# Nanobody mutations against ribosomal protein bS20

The target was small ribosomal subunit protein bS20 from Clostridia.

Target sequence: MPNIKSAKKRVRQTEKRTLHNNRLKTQMRYTVKKFNEALNSSDSENIKECFSNAVKVIDKAVSKGIIHKNTAARKKSSLHRKLTEANTSAS

Starting nanobody: EVQLVESGGGLVQAGGSLRLFCAASGFTISDNIIAWLRQAPGKRREWVALIDWDGETFYADSVKDRFTISRDNAKNTVSLQMNSLKPEDTAIYFCARIDFSLRSLWGQGTQVTVSS

In silico complex, binder last:
Amino acid sequence: MPNIKSAKKRVRQTEKRTLHNNRLKTQMRYTVKKFNEALNSSDSENIKECFSNAVKVIDKAVSKGIIHKNTAARKKSSLHRKLTEANTSAS
Amino acid sequence: EVQLVESGGGLVQAGGSLRLFCAASGFTISDNIIAWLRQAPGKRREWVALIDWDGETFYADSVKDRFTISRDNAKNTVSLQMNSLKPEDTAIYFCARIDFSLRSLWGQGTQVTVSS
């Protein structure tokens, strides 16, 4: 089996990338959930932190090729819509 | 003192275009999330378009590809170009600064009426 070291390296790099991508997908879902939960509080600093974190993780997922930019735009649009609707309910 | 003032509303025939303006005073528009919302008679306010502090834009599905939000940092204004207008676009249009305290700053609104 020629080049066993190269094949082993490629398998290890693929496994590392898959674990990282799965972690980012889980983190993305979790940060969006935390933002939705934070909207039920009166803690504006926590709402801002959760919003910023969700946006940051969504953008990172695009840069890593985990989701398409159009998917990220739809997810960020949903975050903005929910924040805006919370603002209109309070007025 | 901070305020937002809308202008550019009016009566237009279906298929026509209008451009709305939102002028901000007392704060820097590019540091903020600015949204356009609208309220038709008997309905709740709904968001229409939004531009964030990074300049990224977002639209409701009902207006996507027909409306364009843009920002002029030098004039401290946000505008909404509305093309291919439909009677269901008839509403009072508001601009707002959306923040995380959930207490937005609102303008007084500008009426847009689209006749068939």

Nothing was tested at the bench, so all structures and all changes in binding here are model predictions.

## CDR2 and CDR3 against the target's helices

The first variant, L50Q (numbered sequentially along the chain, not by an antibody scheme), gave a large predicted loss. In the starting nanobody, which remained the parent, CDR2 residue Leu50 lay against the target's His80. Glutamine is longer and more polar and may have fitted poorly there, but the variant had no reliable pose in which to check.

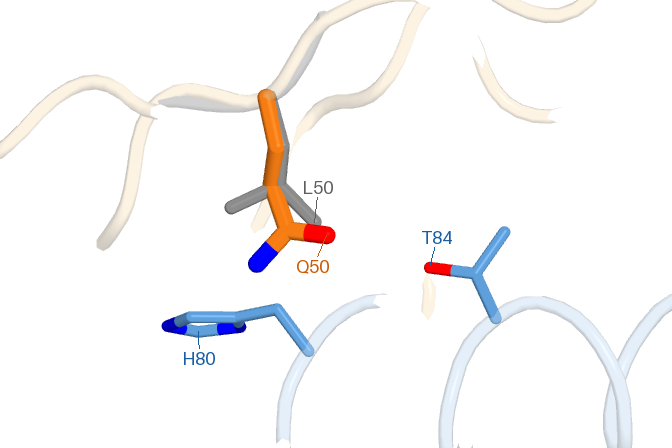
L50Q overlaid on the parent's pose near His80 and Thr84, with the old side chain gray, the new one orange and target residues blue. Dashes in these pictures mark polar contacts in a single prediction; the text counts only contacts that most of the models share.

With F58Y/L102A/R103T, computed binding went down sharply. The parent's Phe58 in CDR2 covered target residues Lys76, Ser77 and His80. In CDR3, Leu102 met the target's Ile47 and Ala86, while Arg103 only grazed its Asn87. The variant could not be placed with confidence, and the blame could not be divided among the mutations.

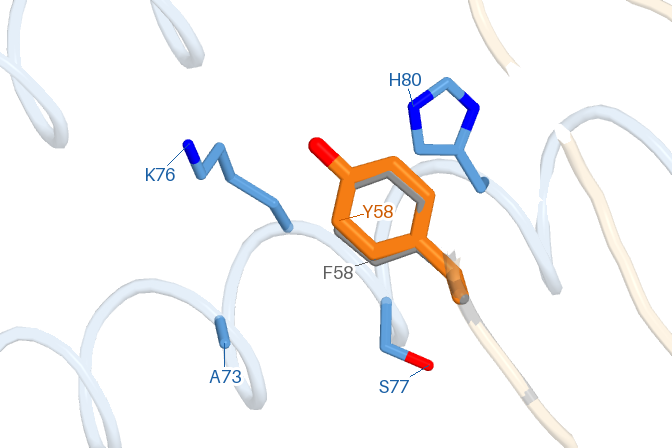
F58Y on the parent's pose, with target Ala73, Lys76, Ser77 and His80.

S104Y made predicted affinity far lower. The nanobody's Ser104, in CDR3, sat against the target's Asn87 and hydrogen bonded to it through both backbone and side chain. No dependable pose emerged with tyrosine, whose ring may have been too big for such a close approach.

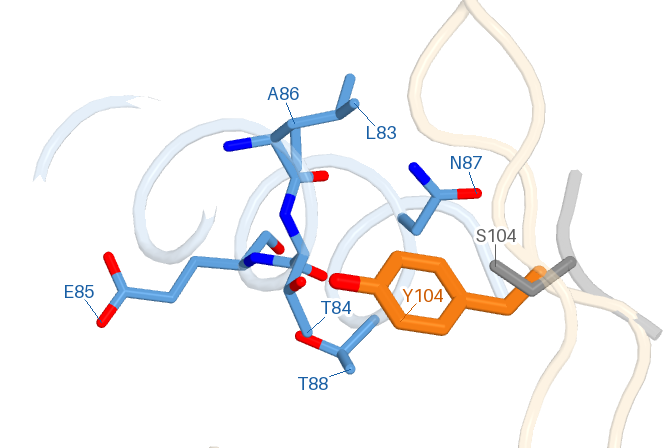
S104Y superimposed on the parent's pose beside target residues Leu83 through Thr88.

The predicted effect of S104I was strongly negative too, again without a trustworthy pose. Isoleucine is smaller than tyrosine but branches right next to the backbone, so it could also have crowded the target's Asn87.

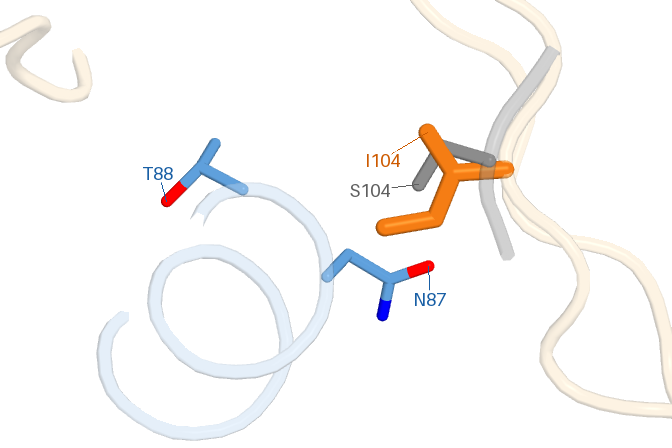
S104I on the parent's pose, next to target Asn87 and Thr88.

I33S/F100H/L102Q produced a large predicted loss. The parent's Ile33 in CDR1 only brushed target His80 and Leu83, but Phe100 in CDR3 lay among target Ser44, Ile47, Lys48, Phe51 and Leu83, with the nanobody's Leu102 alongside. The variant's binding mode was unresolved. Making both CDR3 residues more polar plausibly weakened a hydrophobic patch, although no mutation was isolated.

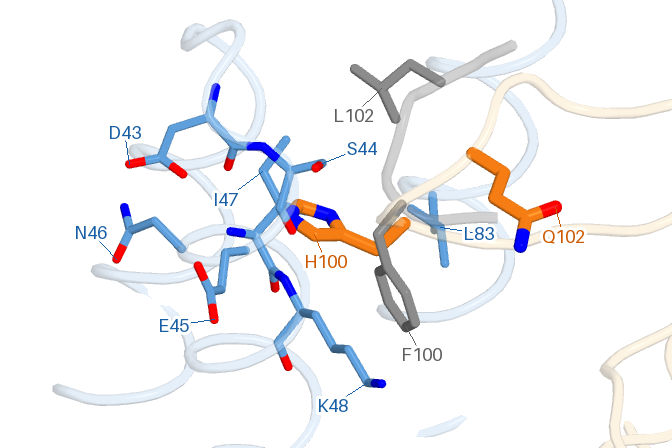
F100H and L102Q overlaid on the parent's pose, with target Ser44, Ile47, Lys48 and Leu83 among the residues drawn.

## The charged edge and the hydrophobic patch

Computed binding went up with D54R, and this variant became the parent. The nanobody's Asp54 in CDR2 had no stable partner, whereas arginine formed a salt bridge with the target's Asp59, despite coming near the like charge of target Lys76. The nanobody's Trp53 also gained contact with target Phe51, and its Ser104 lost the side-chain hydrogen bond to target Asn87. The salt bridge may have helped, as may simply removing an acid from the vicinity of the target's Asp59.

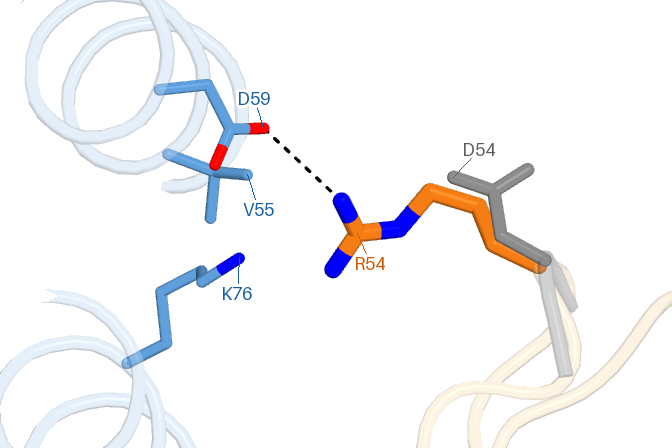
D54R with target Val55, Asp59 and Lys76.

Predicted affinity was lower for L102V. Valine kept the contact with the target's Ala86 and added Ala90, but no longer reached Ile47. The shorter side chain probably left part of this hydrophobic surface uncovered.

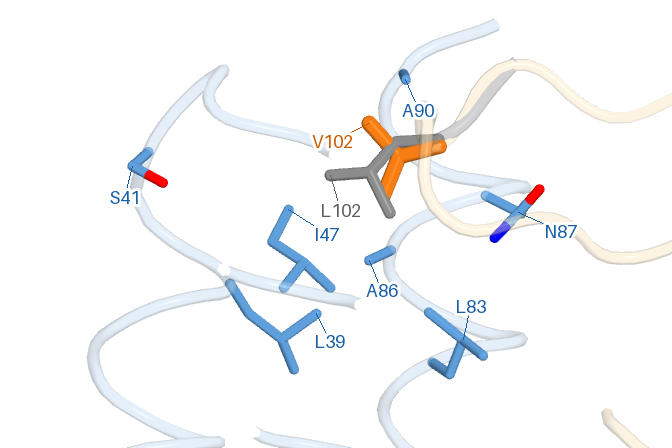
L102V among target residues including Ile47, Ala86 and Ala90.

For I98F/F100S/L102N, the predicted effect was heavily negative. The parent's Ile98 in CDR3 rested on target Leu83, Thr84 and Asn87, next to the patch covered by its Phe100 and Leu102. With the first enlarged and the other two made polar, no convincing pose remained. Lost hydrophobic burial was a reasonable explanation, though the individual costs were unknown.

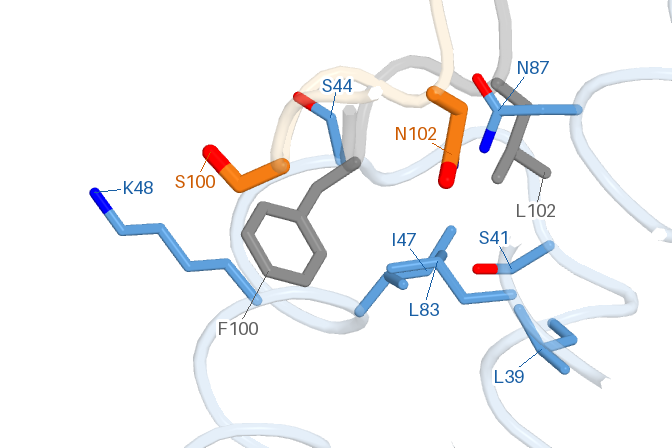
F100S and L102N on the parent's pose, near target residues including Ile47, Lys48 and Leu83.

I33L/F58W/D99T left computed binding about level, so the parent was kept. Trp58 retained phenylalanine's contacts, reached target Ala73 and hydrogen bonded to target His80. Leu33 gave up isoleucine's contact with that histidine and only skimmed target Leu83, while Thr99 in CDR3 preserved aspartate's backbone hydrogen bond to target Asn87. Elsewhere, the nanobody lost Glu56's salt bridge to target Lys76, Arg54's unfavorable proximity to that lysine, and Ser104's backbone bond to target Asn87. Gains and losses may have cancelled.

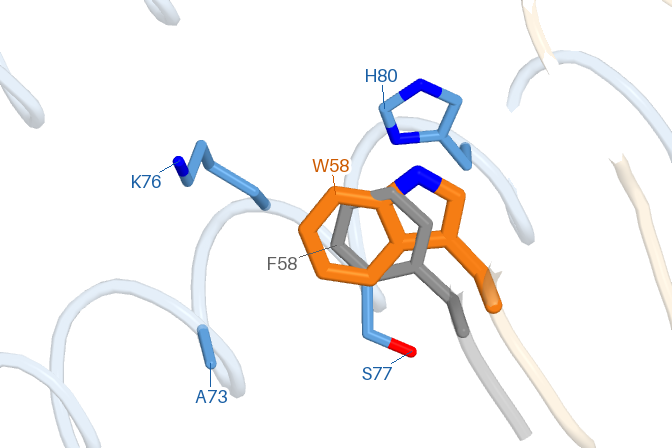
F58W with target Ala73, Lys76, Ser77 and His80.

On its own, L102N caused a large predicted loss. Asparagine lost leucine's contact with the target's Ile47 and made only glancing contact with Ala86 and Ala90. The nanobody's Ser104 regained its side-chain bond to target Asn87, evidently without compensating. Together with valine, this suggested that position 102 needed both reach and hydrophobicity.

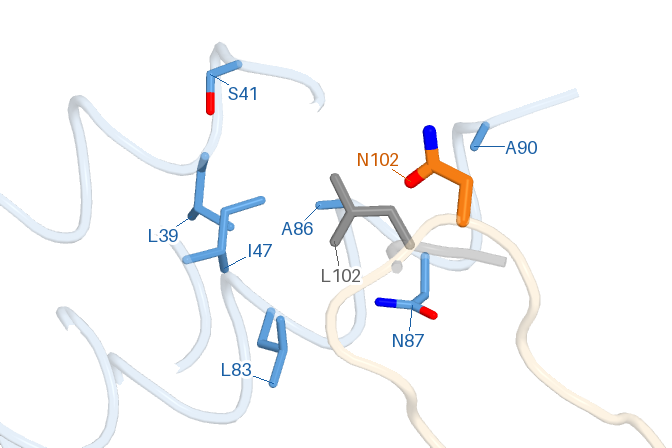
L102N with target Ile47, Ala86, Ala90 and their neighbors.

Computed binding went down steeply for I98H/D99I/F100V. In the parent, these CDR3 residues supplied packing around target Leu83 and Thr84, a backbone bond to target Asn87, and a ring against target Ile47 and Phe51. The variant's placement was uncertain. A polar residue at 98 or a smaller one at 100 could have undermined the packing, but their effects were not separable from that of Ile99.

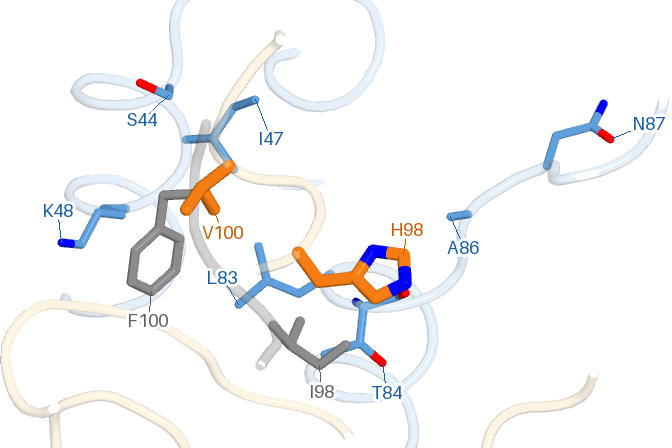
F100V and I98H with target residues including Ile47, Lys48, Leu83, Thr84 and Asn87.

F100Y made essentially no difference to predicted affinity and was not kept. Tyrosine held phenylalanine's contacts with target Ile47, Lys48, Phe51 and Leu83 and added Ser44, while the nanobody's Ser104 recovered its side-chain bond to target Asn87. The shared aromatic ring seemed to matter more than the added hydroxyl.

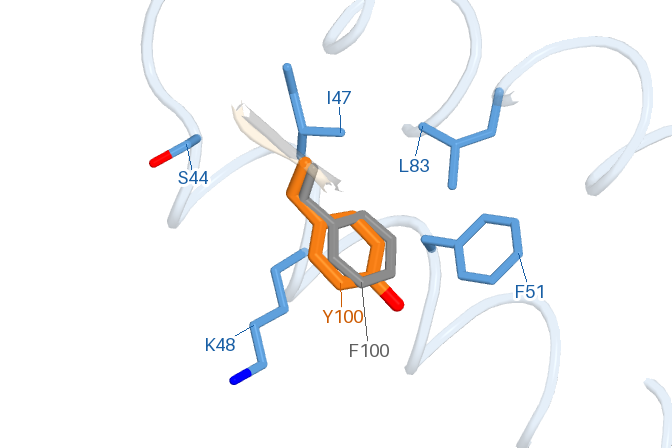
F100Y with target Ser44, Ile47, Lys48, Phe51 and Leu83.

## Around the target's Asn87, Phe51 and His80

S104A brought a predicted gain and joined D54R in the new parent. Alanine kept serine's packing and backbone hydrogen bond with the target's Asn87, so the contacts alone did not explain the gain. The parent's serine hydroxyl had no steady hydrogen bond to the target, and removing it may have eased burial. Given the tyrosine and isoleucine results, small size appeared to be the main requirement.

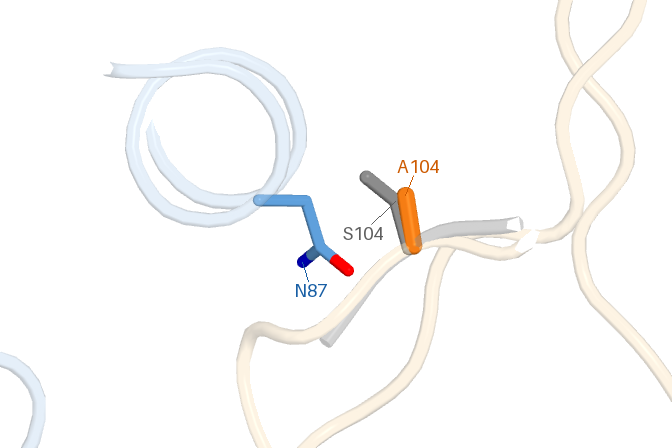
S104A beside target Asn87.

The predicted effect of L102F was roughly neutral, and leucine stayed. Phenylalanine still touched target Ile47 and Ala86 and extended to Leu39 and Leu83, and the nanobody's Ser101 gained a hydrogen bond to target Ser44. However, framework residues Trp47 and Trp106 lost contact with target Thr84 and Thr88, respectively. Better local coverage may have been paid for elsewhere.

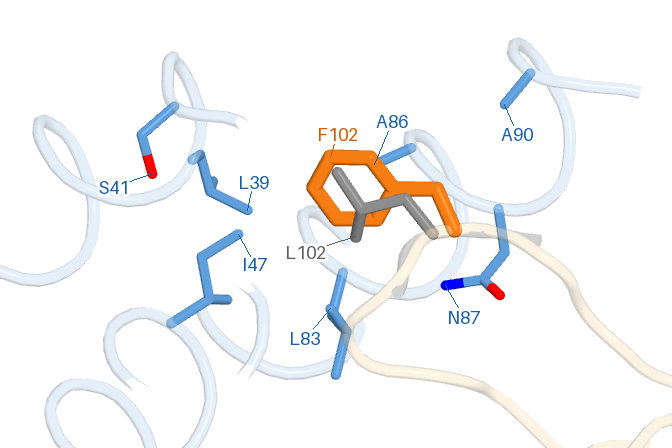
L102F among target residues including Leu39, Ile47, Leu83 and Ala86.

With W53Y, computed binding hardly moved and the parent stood. The CDR2 tryptophan had leaned on the target's Phe51, whereas tyrosine found no lasting contact, and the nanobody's Phe100 picked up target Ser44. The tryptophan contact therefore looked dispensable.

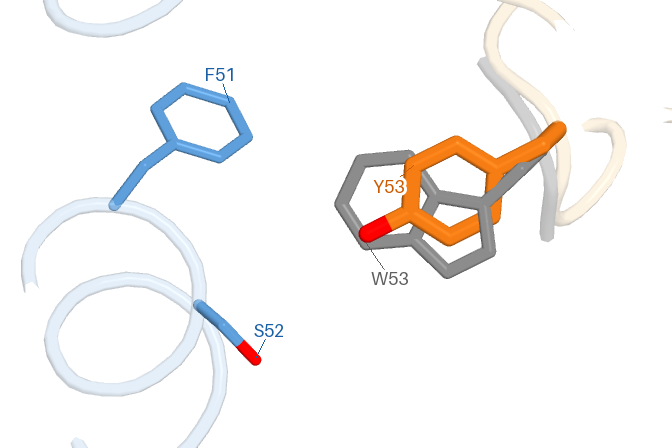
W53Y near target Phe51 and Ser52.

Predicted affinity was much lower with F58L. Leucine kept contact with the target's His80 but lost Lys76 and Ser77, and the nanobody shifted on the target. Its Trp47 came away from target Thr84, and its Arg54 moved off target Lys76. Since tryptophan had been tolerated in a combined variant, a broad aromatic face probably helped seat the nanobody on this helix.

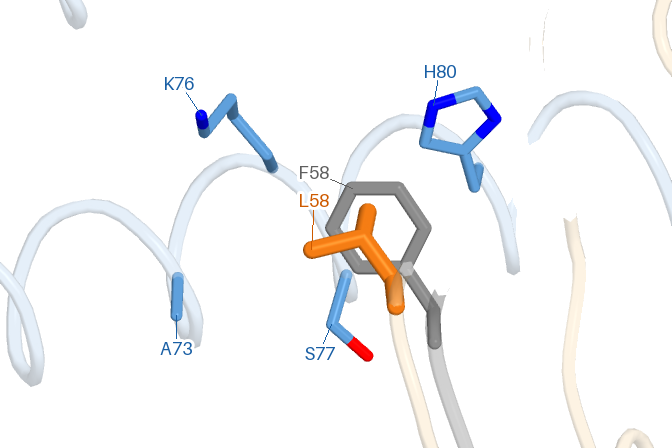
F58L with target Ala73, Lys76, Ser77 and His80.

S101I gave neither a predicted gain nor a loss to speak of, and was not carried forward. Isoleucine at this CDR3 position turned serine's faint contact with target Ser44 into real packing. A small polar partner likely offered little hydrophobic surface to bury.

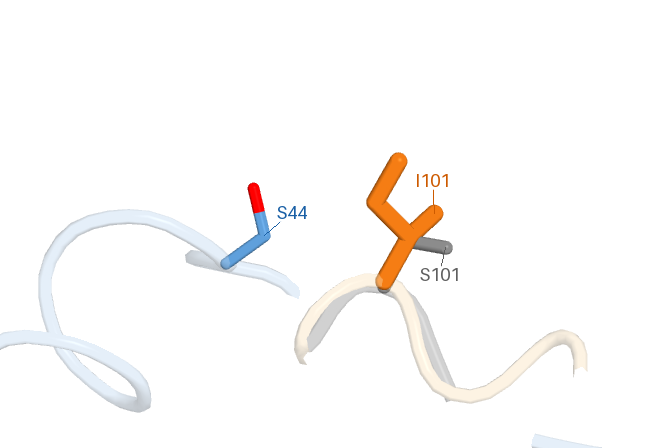
S101I next to target Ser44.

After I33T, predicted affinity was about the same, leaving the parent in place. Threonine lost isoleucine's contact with target His80 and made no consistent replacement, while the nanobody's Phe100 again reached target Ser44. This CDR1 contact seemed to contribute little.

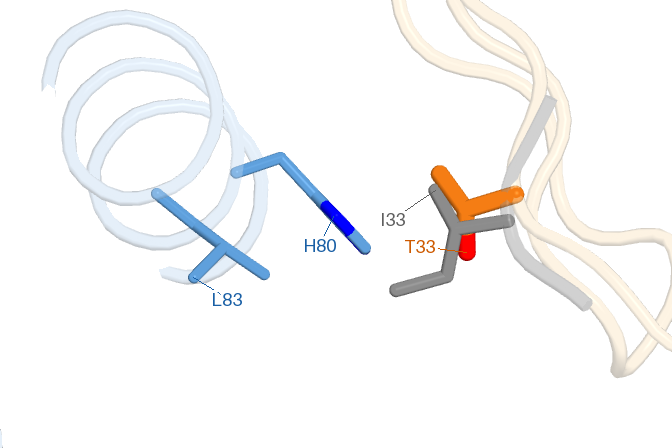
I33T near target His80 and Leu83.

Computed binding went up with L50N/R54T/D99Q, which replaced the parent. Asn50 still lay against the target's His80, as leucine had, and now hydrogen bonded to it and to target Thr84. Thr54 had no steady contact, giving up both the salt bridge to target Asp59 and the nearness to target Lys76. Gln99 kept the backbone bond to target Asn87, and the nanobody's Trp53 left target Phe51.

The new hydrogen bonds were an appealing explanation, and asparagine's shorter reach might explain why glutamine had fared so differently at 50. Still, the mutations came together and the parent had changed since L50Q, so none could take sole credit.

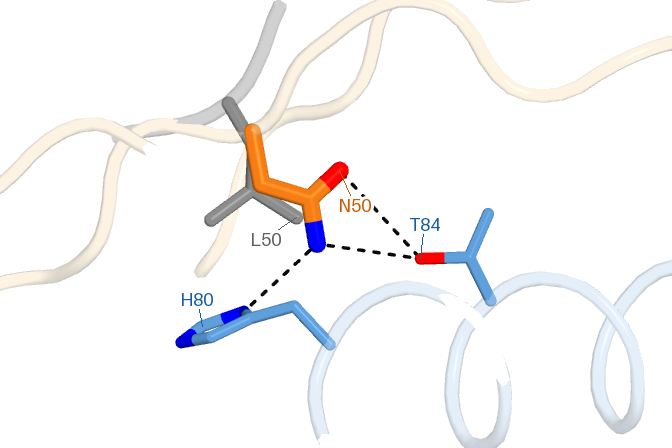
L50N with target His80 and Thr84.

## What bS20 wants from a binder

That variant was the best overall, with a confidently modelled interface and far higher predicted affinity than the starting nanobody. Relative to the start, it carried L50N/D54T/D99Q/S104A.

Its sequence: EVQLVESGGGLVQAGGSLRLFCAASGFTISDNIIAWLRQAPGKRREWVANIDWTGETFYADSVKDRFTISRDNAKNTVSLQMNSLKPEDTAIYFCARIQFSLRALWGQGTQVTVSS

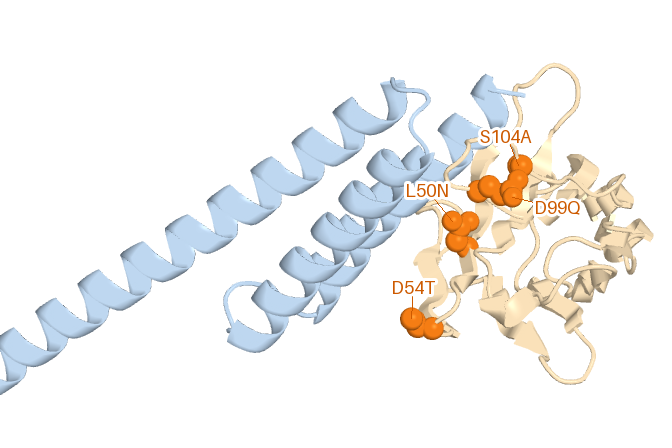
The whole final complex, with the target pale blue, the nanobody pale orange and side chains that differ from the start as orange spheres.

The predictions favored hydrophobic CDR3 coverage of the target's Ile47, Phe51, Leu83 and Ala86. That meant phenylalanine or tyrosine at nanobody position 100 and leucine or phenylalanine at 102, with Ile98 alongside, though 98 was never changed alone. Target Asn87 took backbone hydrogen bonds from nanobody positions 99 and 104. Several side chains served at 99, while alanine did best at 104.

Along the target's Lys76 to Thr84 stretch, the predictions favored a broad aromatic residue at nanobody position 58 and, in combination, asparagine at 50. The best design also kept its Glu56 salt bridge to target Lys76 and the framework packing of Leu37, Trp47 and Trp106. Both improved designs with a new residue at 54, arginine or threonine, lacked the original acid, and a salt bridge there was not essential. Nanobody positions 33, 53 and 101 tolerated the single mutations tried.

The choices to avoid, by predicted binding, were bulk or branching at 104, a short or polar residue at 102, leucine at 58, glutamine at 50, and combinations that stripped the hydrophobic side chains from CDR3.